# Substitutions in a minibinder against a TF-B3 domain

The binder covers a patch of a TF-B3 domain-containing protein from Camelineae made up of an N-terminal loop with aromatic and acidic residues, the strand that follows it, a second loop and the C-terminal strand.

Target: MVDTELYPDKPFDADSPWNILITLTPSDIGLSNMITFPKEIVENKMLPFLPDNFIGYLDFFDFDTEVVTTLTVKEDADGNFQFHGWSMVLQRKNYKTGDIIGFWSDAYNSRFNFQLLMIA

The starting design is a helical minibinder of 83 residues: MKRFLPNAIYKLLKHAVKSNKVNKKNFFEFVDDFSERFIKRFLEVLAENLGFTGGSAAEEPKEQLRKALRQAAKRIYKKYFER

All structures and outcomes here are computed rather than measured. Each mutant is built on and compared with the best design so far, and its substitutions are kept only where stated.

## N49Q

Asn49, in the binder's second helix, rests against target Leu21. With glutamine there, predicted association is favored over the starting design, and N49Q is kept. Gln49 retains the contact and hydrogen-bonds to the backbone of target Asn19 and Leu21, probably because the extra methylene extends its amide's reach.

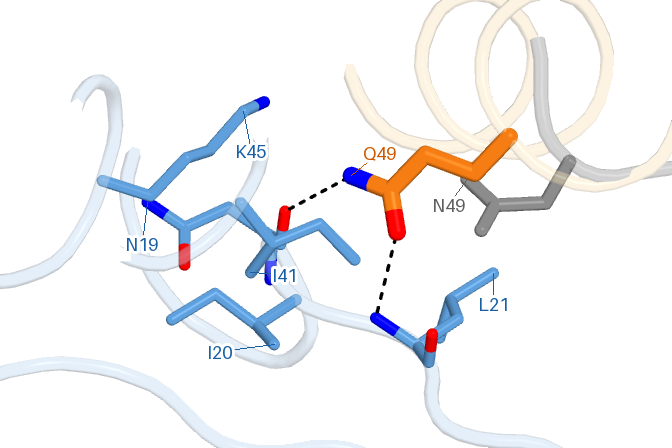
N49Q, with the old side chain gray, the new one orange, and target residues including Asn19 and Leu21 blue. Each close-up shows one of several predicted models, with close polar atoms joined by dashes; some don't hold up in repeat predictions, and the text doesn't count them.

## F4L, I9L and F38M

Binder Phe4 touches target Met118, Ile9 touches target Trp18, and Phe38 meets target Pro17 and Trp18. Replacing all three lowers predicted affinity. Leu4 only grazes the target and Met38 loses Pro17, while Leu9 still meets Trp18. Looser packing may be responsible, but no substitution can be singled out.

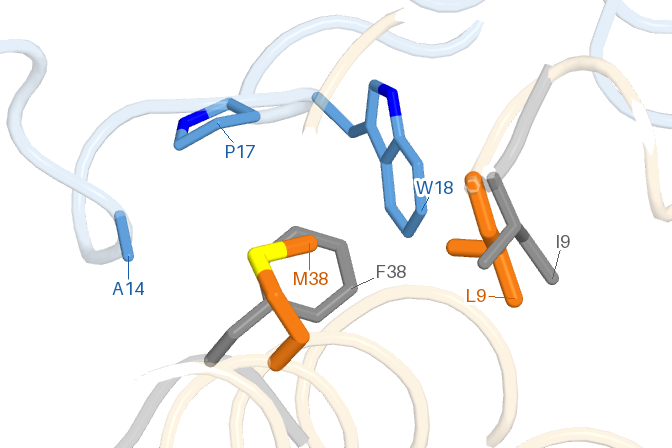
F38M and I9L beside target Ala14, Pro17 and Trp18.

## R41Q

Binder Arg41, in the second helix, lies against target Asp15 and hydrogen-bonds to its backbone. The mutant is expected to bind about as well as the best design so far. Gln41 still touches Asp15 and bonds to the backbone of target Pro17, apparently an even exchange.

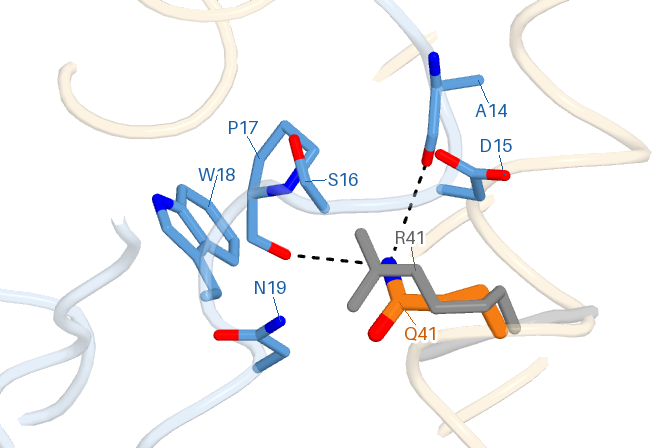
R41Q beside target residues Ala14 through Asn19.

## K11Y

Lys11, in the binder's first helix, contacts target Asp64 and hydrogen-bonds to its backbone. With tyrosine, modelled binding is about equal. Tyr11 touches Asp64 without the hydrogen bond, suggesting that the bond is dispensable or the ring compensates.

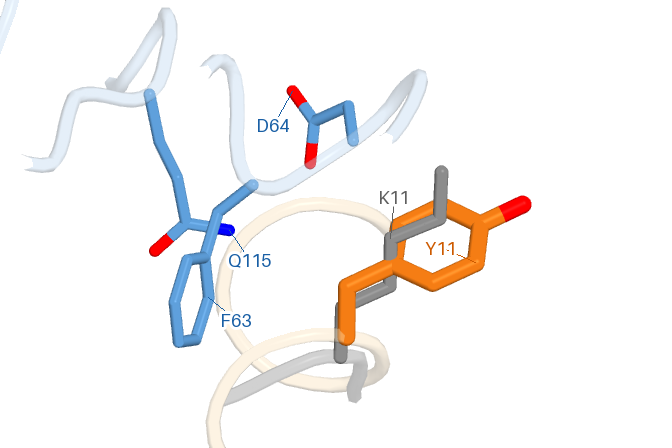
K11Y beside target Phe63, Asp64 and Gln115.

## R3K, I9V and G54D

Binder Arg3 brushes target residues 117 to 119, Ile9 meets target Trp18, and Gly54 sits in a loop without lasting target contact. The predicted effect is stronger binding, and all three substitutions are kept. Lys3 makes a backbone-to-backbone hydrogen bond with target Ile119, Val9 retains Trp18, and binder Phe4 now reaches that ring too. Asp54 remains unengaged. The N-terminal segment may sit better, though the credit cannot be divided.

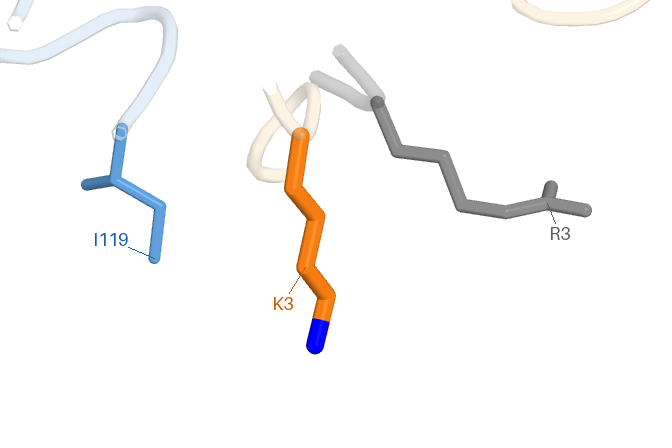
R3K beside target Ile119.

## A8F

Binder Ala8, in the first helix, touches target Trp18, and its backbone hydrogen-bonds to target Gln115. With phenylalanine, predicted association is strongly disfavored. The ring adds packing against target Gln115 and Leu117, but binder Phe4 and Val9 lose target Trp18, and binder Leu12 loses target Pro17. Its bulk probably displaces its neighbors.

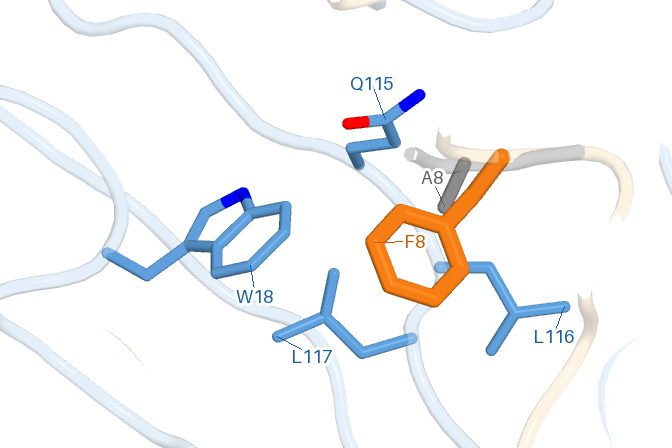
A8F among target Trp18, Gln115, Leu116 and Leu117.

## K21Y

Consider binder Lys21, a loop residue that just skims target Asp9. Tyrosine leaves predicted affinity about unchanged. Tyr21 gains packing and a backbone hydrogen bond with target Phe12, but the binder shifts and its Phe4 loses target Trp18 and Met118. Gains and losses plausibly cancel.

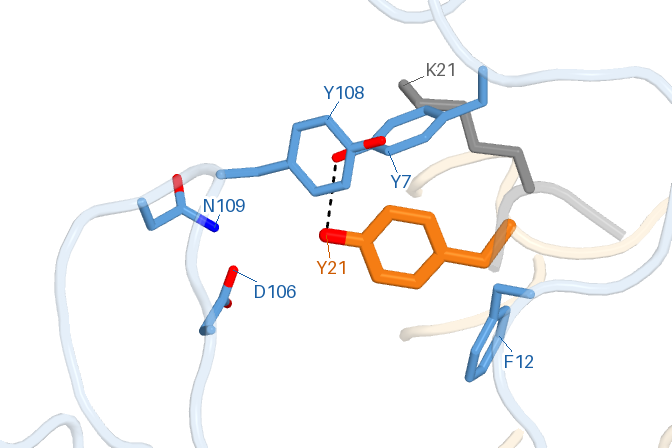
K21Y near target Tyr7, Phe12 and Tyr108, with the old binder overlaid on the new pose.

## F42L

Binder Phe42, in the second helix, spans target Trp18 and Leu21. The leucine mutant is predicted to bind far less avidly. Leu42 reaches only Trp18, and although binder Leu46 and Gln49 pick up Leu21, binder Leu50 loses it. The larger, flat ring seems to fill this hydrophobic space better.

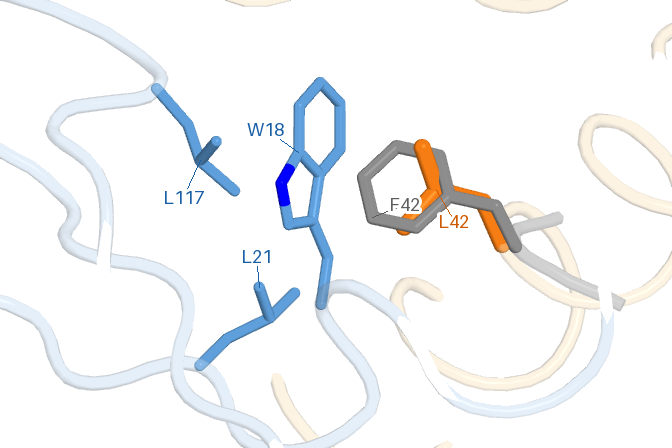
F42L beside target Trp18, Leu21 and Leu117.

## K3H, L12I and N20A

Binder Lys3 pairs with the backbone of target Ile119, and Leu12 nestles among target Phe12, Pro17, Trp18 and Trp104. Binder Asn20 touches target Pro11 and hydrogen-bonds to the Phe12 backbone. Modelled binding is worse for this mutant. His3 preserves the pairing and Ile12 adds contacts, but Ala20 loses both partners. The missing amide is a plausible cause, though it is not tested alone.

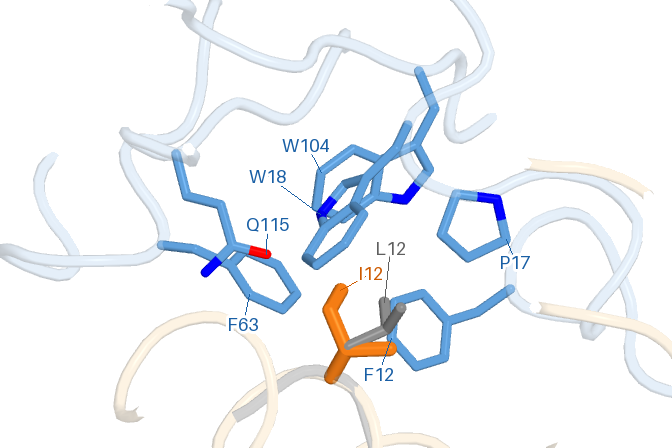
L12I among target residues including Phe12, Trp18, Phe63 and Trp104.

## L5A, L12Y and R41P

Binder Leu5 lies against target Leu116, Leu117 and Ile119, Leu12 occupies the target's aromatic cluster, and Arg41 bonds to the backbone of target Asp15 and Pro17. The predicted effect is weaker binding. The binder shifts, with Ala5 retaining its partners, Tyr12 trading target Phe12 for Phe63, and Pro41 disengaging. Proline may distort the helix and tyrosine may crowd the cluster, but their effects cannot be separated.

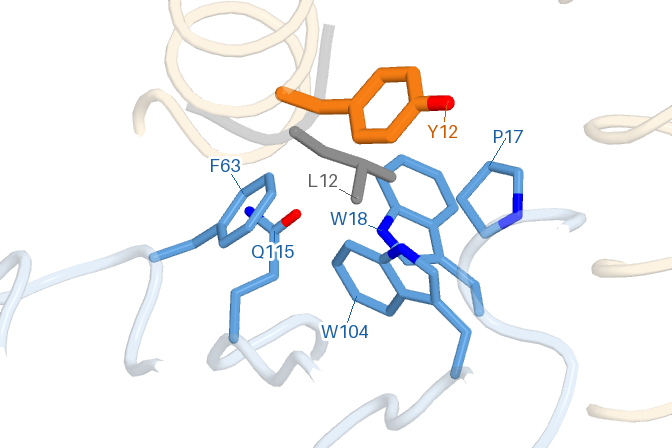
L12Y near target Trp18, Phe63 and Trp104, with the old binder overlaid on the new pose.

## F38L

Binder Phe38, in the second helix, contacts target Pro17 and Trp18. With leucine, predicted association is favored, and F38L is kept. Leu38 touches only Trp18. Binder Phe4, Leu12 and Ser19 gain target Leu117, Phe63 and Pro11 respectively, while binder Ala8 and Val9 lose Trp18. A compact, branched side chain may let the helices settle differently, though these mixed changes offer no clear explanation.

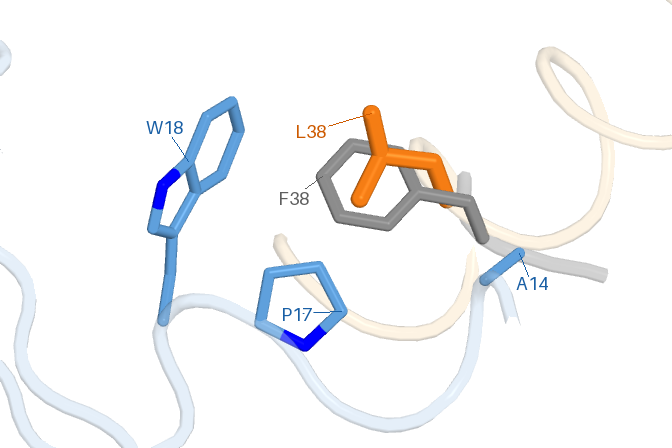
F38L beside target Ala14, Pro17 and Trp18.

## A8E, V45A and E48L

Binder Ala8 contacts target Gln115, Val45 covers target Asn19 and Leu21, and Glu48 forms a salt bridge with target Lys45. Together the substitutions lower predicted affinity. Glu8 brings negative charge close to target Asp64, Ala45 loses Asn19, and Leu48 forfeits the salt bridge. Any of these could contribute.

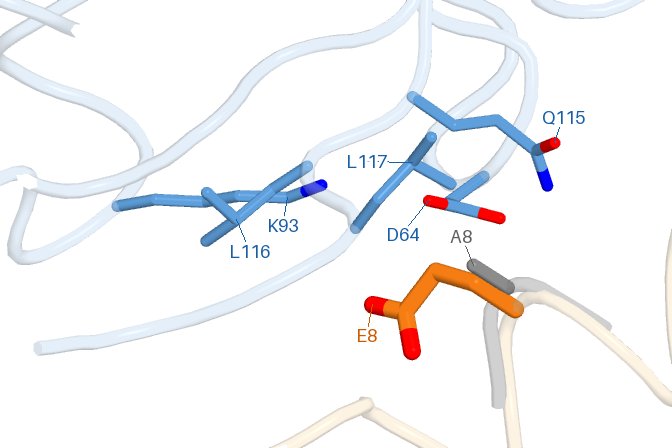
A8E near target Asp64, Lys93 and Gln115.

## F4W, L5N and E29D

Binder Phe4 touches target Trp18, Leu117 and Met118, Leu5 follows the target's C-terminal strand, and Glu29 has no regular target partner. The mutant is expected to bind much like the best design so far. Trp4 keeps the same partners, Asp29 stays unengaged, and Asn5 trades packing against target Leu116 for a hydrogen bond to its backbone, perhaps at little net cost.

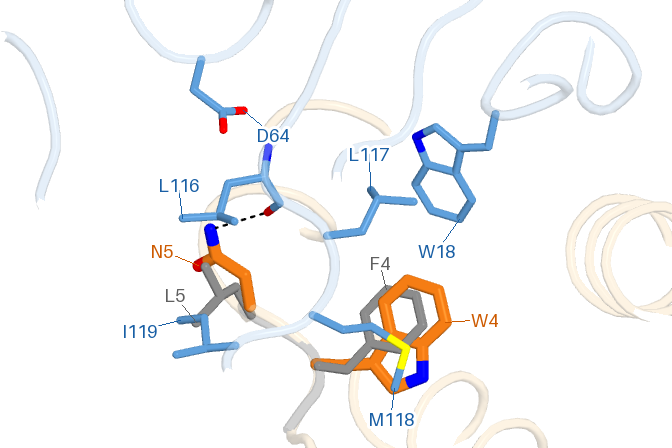
L5N and F4W near target Trp18 and Leu116 through Ile119.

## L5N

Binder Leu5 contacts target Leu116, Leu117 and Ile119, pairing its backbone with that of Leu117. With asparagine alone, modelled binding is about equal to that of the best design so far. The pairing survives and Asn5 again bonds to Leu116, which may offset the lost hydrophobic contact.

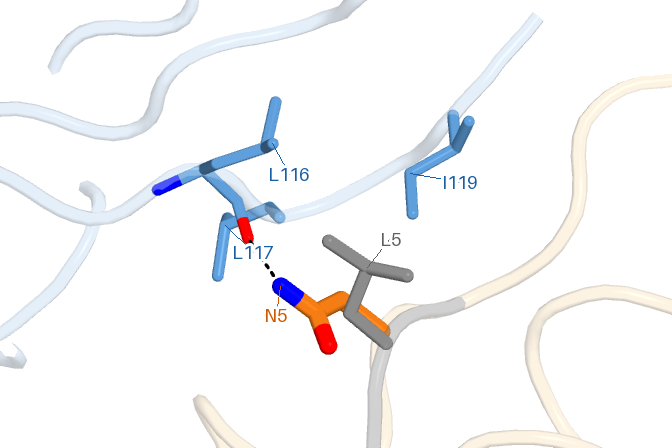
L5N beside target Leu116, Leu117 and Ile119.

## A8G, F34E and F42Y

Binder Ala8 meets target Gln115, Phe34 covers target Phe12 and Ala14, and Phe42 touches target Leu21. The predicted effect is much weaker binding. The binder cannot be placed reliably, so contacts offer no explanation. In general, glycine destabilizes helices, and burying a charge or hydroxyl in a hydrophobic patch is costly.

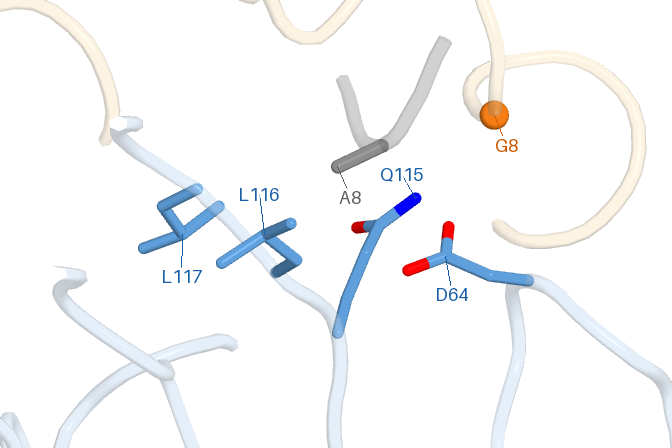
A8G with target Asp64, Gln115, Leu116 and Leu117.

## F4W

Phe4, in the binder's N-terminal loop, sits against target Trp18, Leu117 and Met118. With tryptophan alone, predicted association is disfavored. Trp4 retains all three partners, while binder Ser19 loses target Pro11. The contacts do not explain why F4W is costly here yet tolerated alongside L5N and E29D.

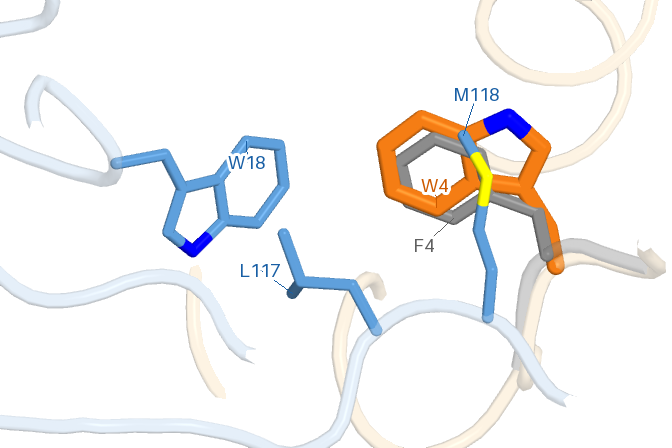
F4W beside target Trp18, Leu117 and Met118.

## K3V, L5I and K11Y

Binder Lys3 and Leu5 pair with the backbone of target Ile119 and Leu117, and Lys11 bonds to target Asp64. These substitutions greatly lower predicted affinity. Both pairings persist, but Ile5 loses its packing against Leu117, and binder Phe4 loses target Met118. Tyr11 touches target Phe63, Asp64 and Glu66 without the hydrogen bond. Since K11Y is neutral in an earlier design, the two β-branched residues are plausible but unproven causes.

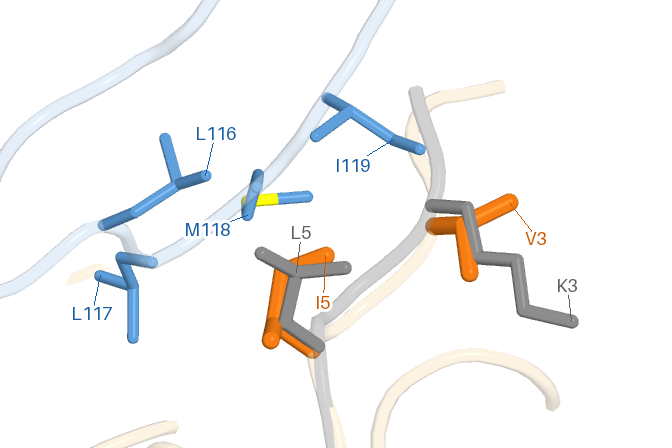
L5I and K3V beside target Leu116 through Ile119.

## The resulting design and what this target wants

The best design overall carries R3K, I9V, F38L, N49Q and G54D. Its interface is confidently modelled, and it is predicted to bind far better than the starting design.

Final sequence: MKKFLPNAVYKLLKHAVKSNKVNKKNFFEFVDDFSERLIKRFLEVLAEQLGFTDGSAAEEPKEQLRKALRQAAKRIYKKYFER

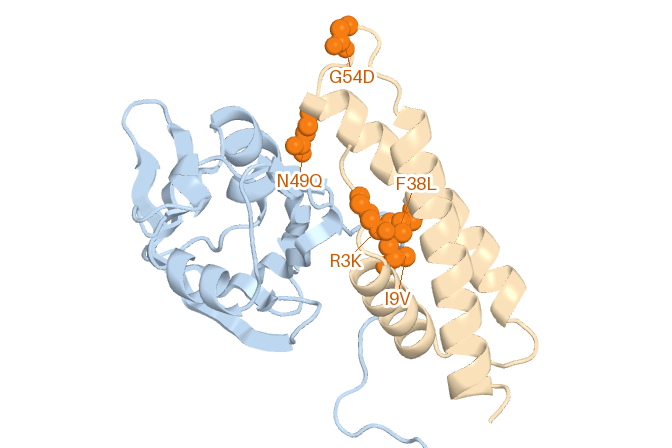
The final complex, with the target pale blue, the binder pale orange and the substituted side chains as orange spheres.

The predictions favor a hydrophobic binder face over target Phe12, Trp18 and Leu21. It uses leucine at binder positions 12 and 38, phenylalanine at 34 and 42, and valine at 45, with single substitutions directly supporting Leu38 and Phe42. They also favor an N-terminal segment whose backbone pairs with target Leu117 and Ile119, carrying phenylalanine at position 4 and leucine or asparagine at 5.

At the rim, the predictions favor binder Gln49, which reaches the target backbone. Binder Asn20 and Glu48 may be worth preserving, though that evidence comes from combined substitutions, while binder positions 11, 21 and 41 each tolerate the one replacement tried alone. The predictions argue against bulk at binder position 8, leucine at 42 and tryptophan alone at 4, and less certainly against negative charge near target Asp64 or proline in the binder's second helix.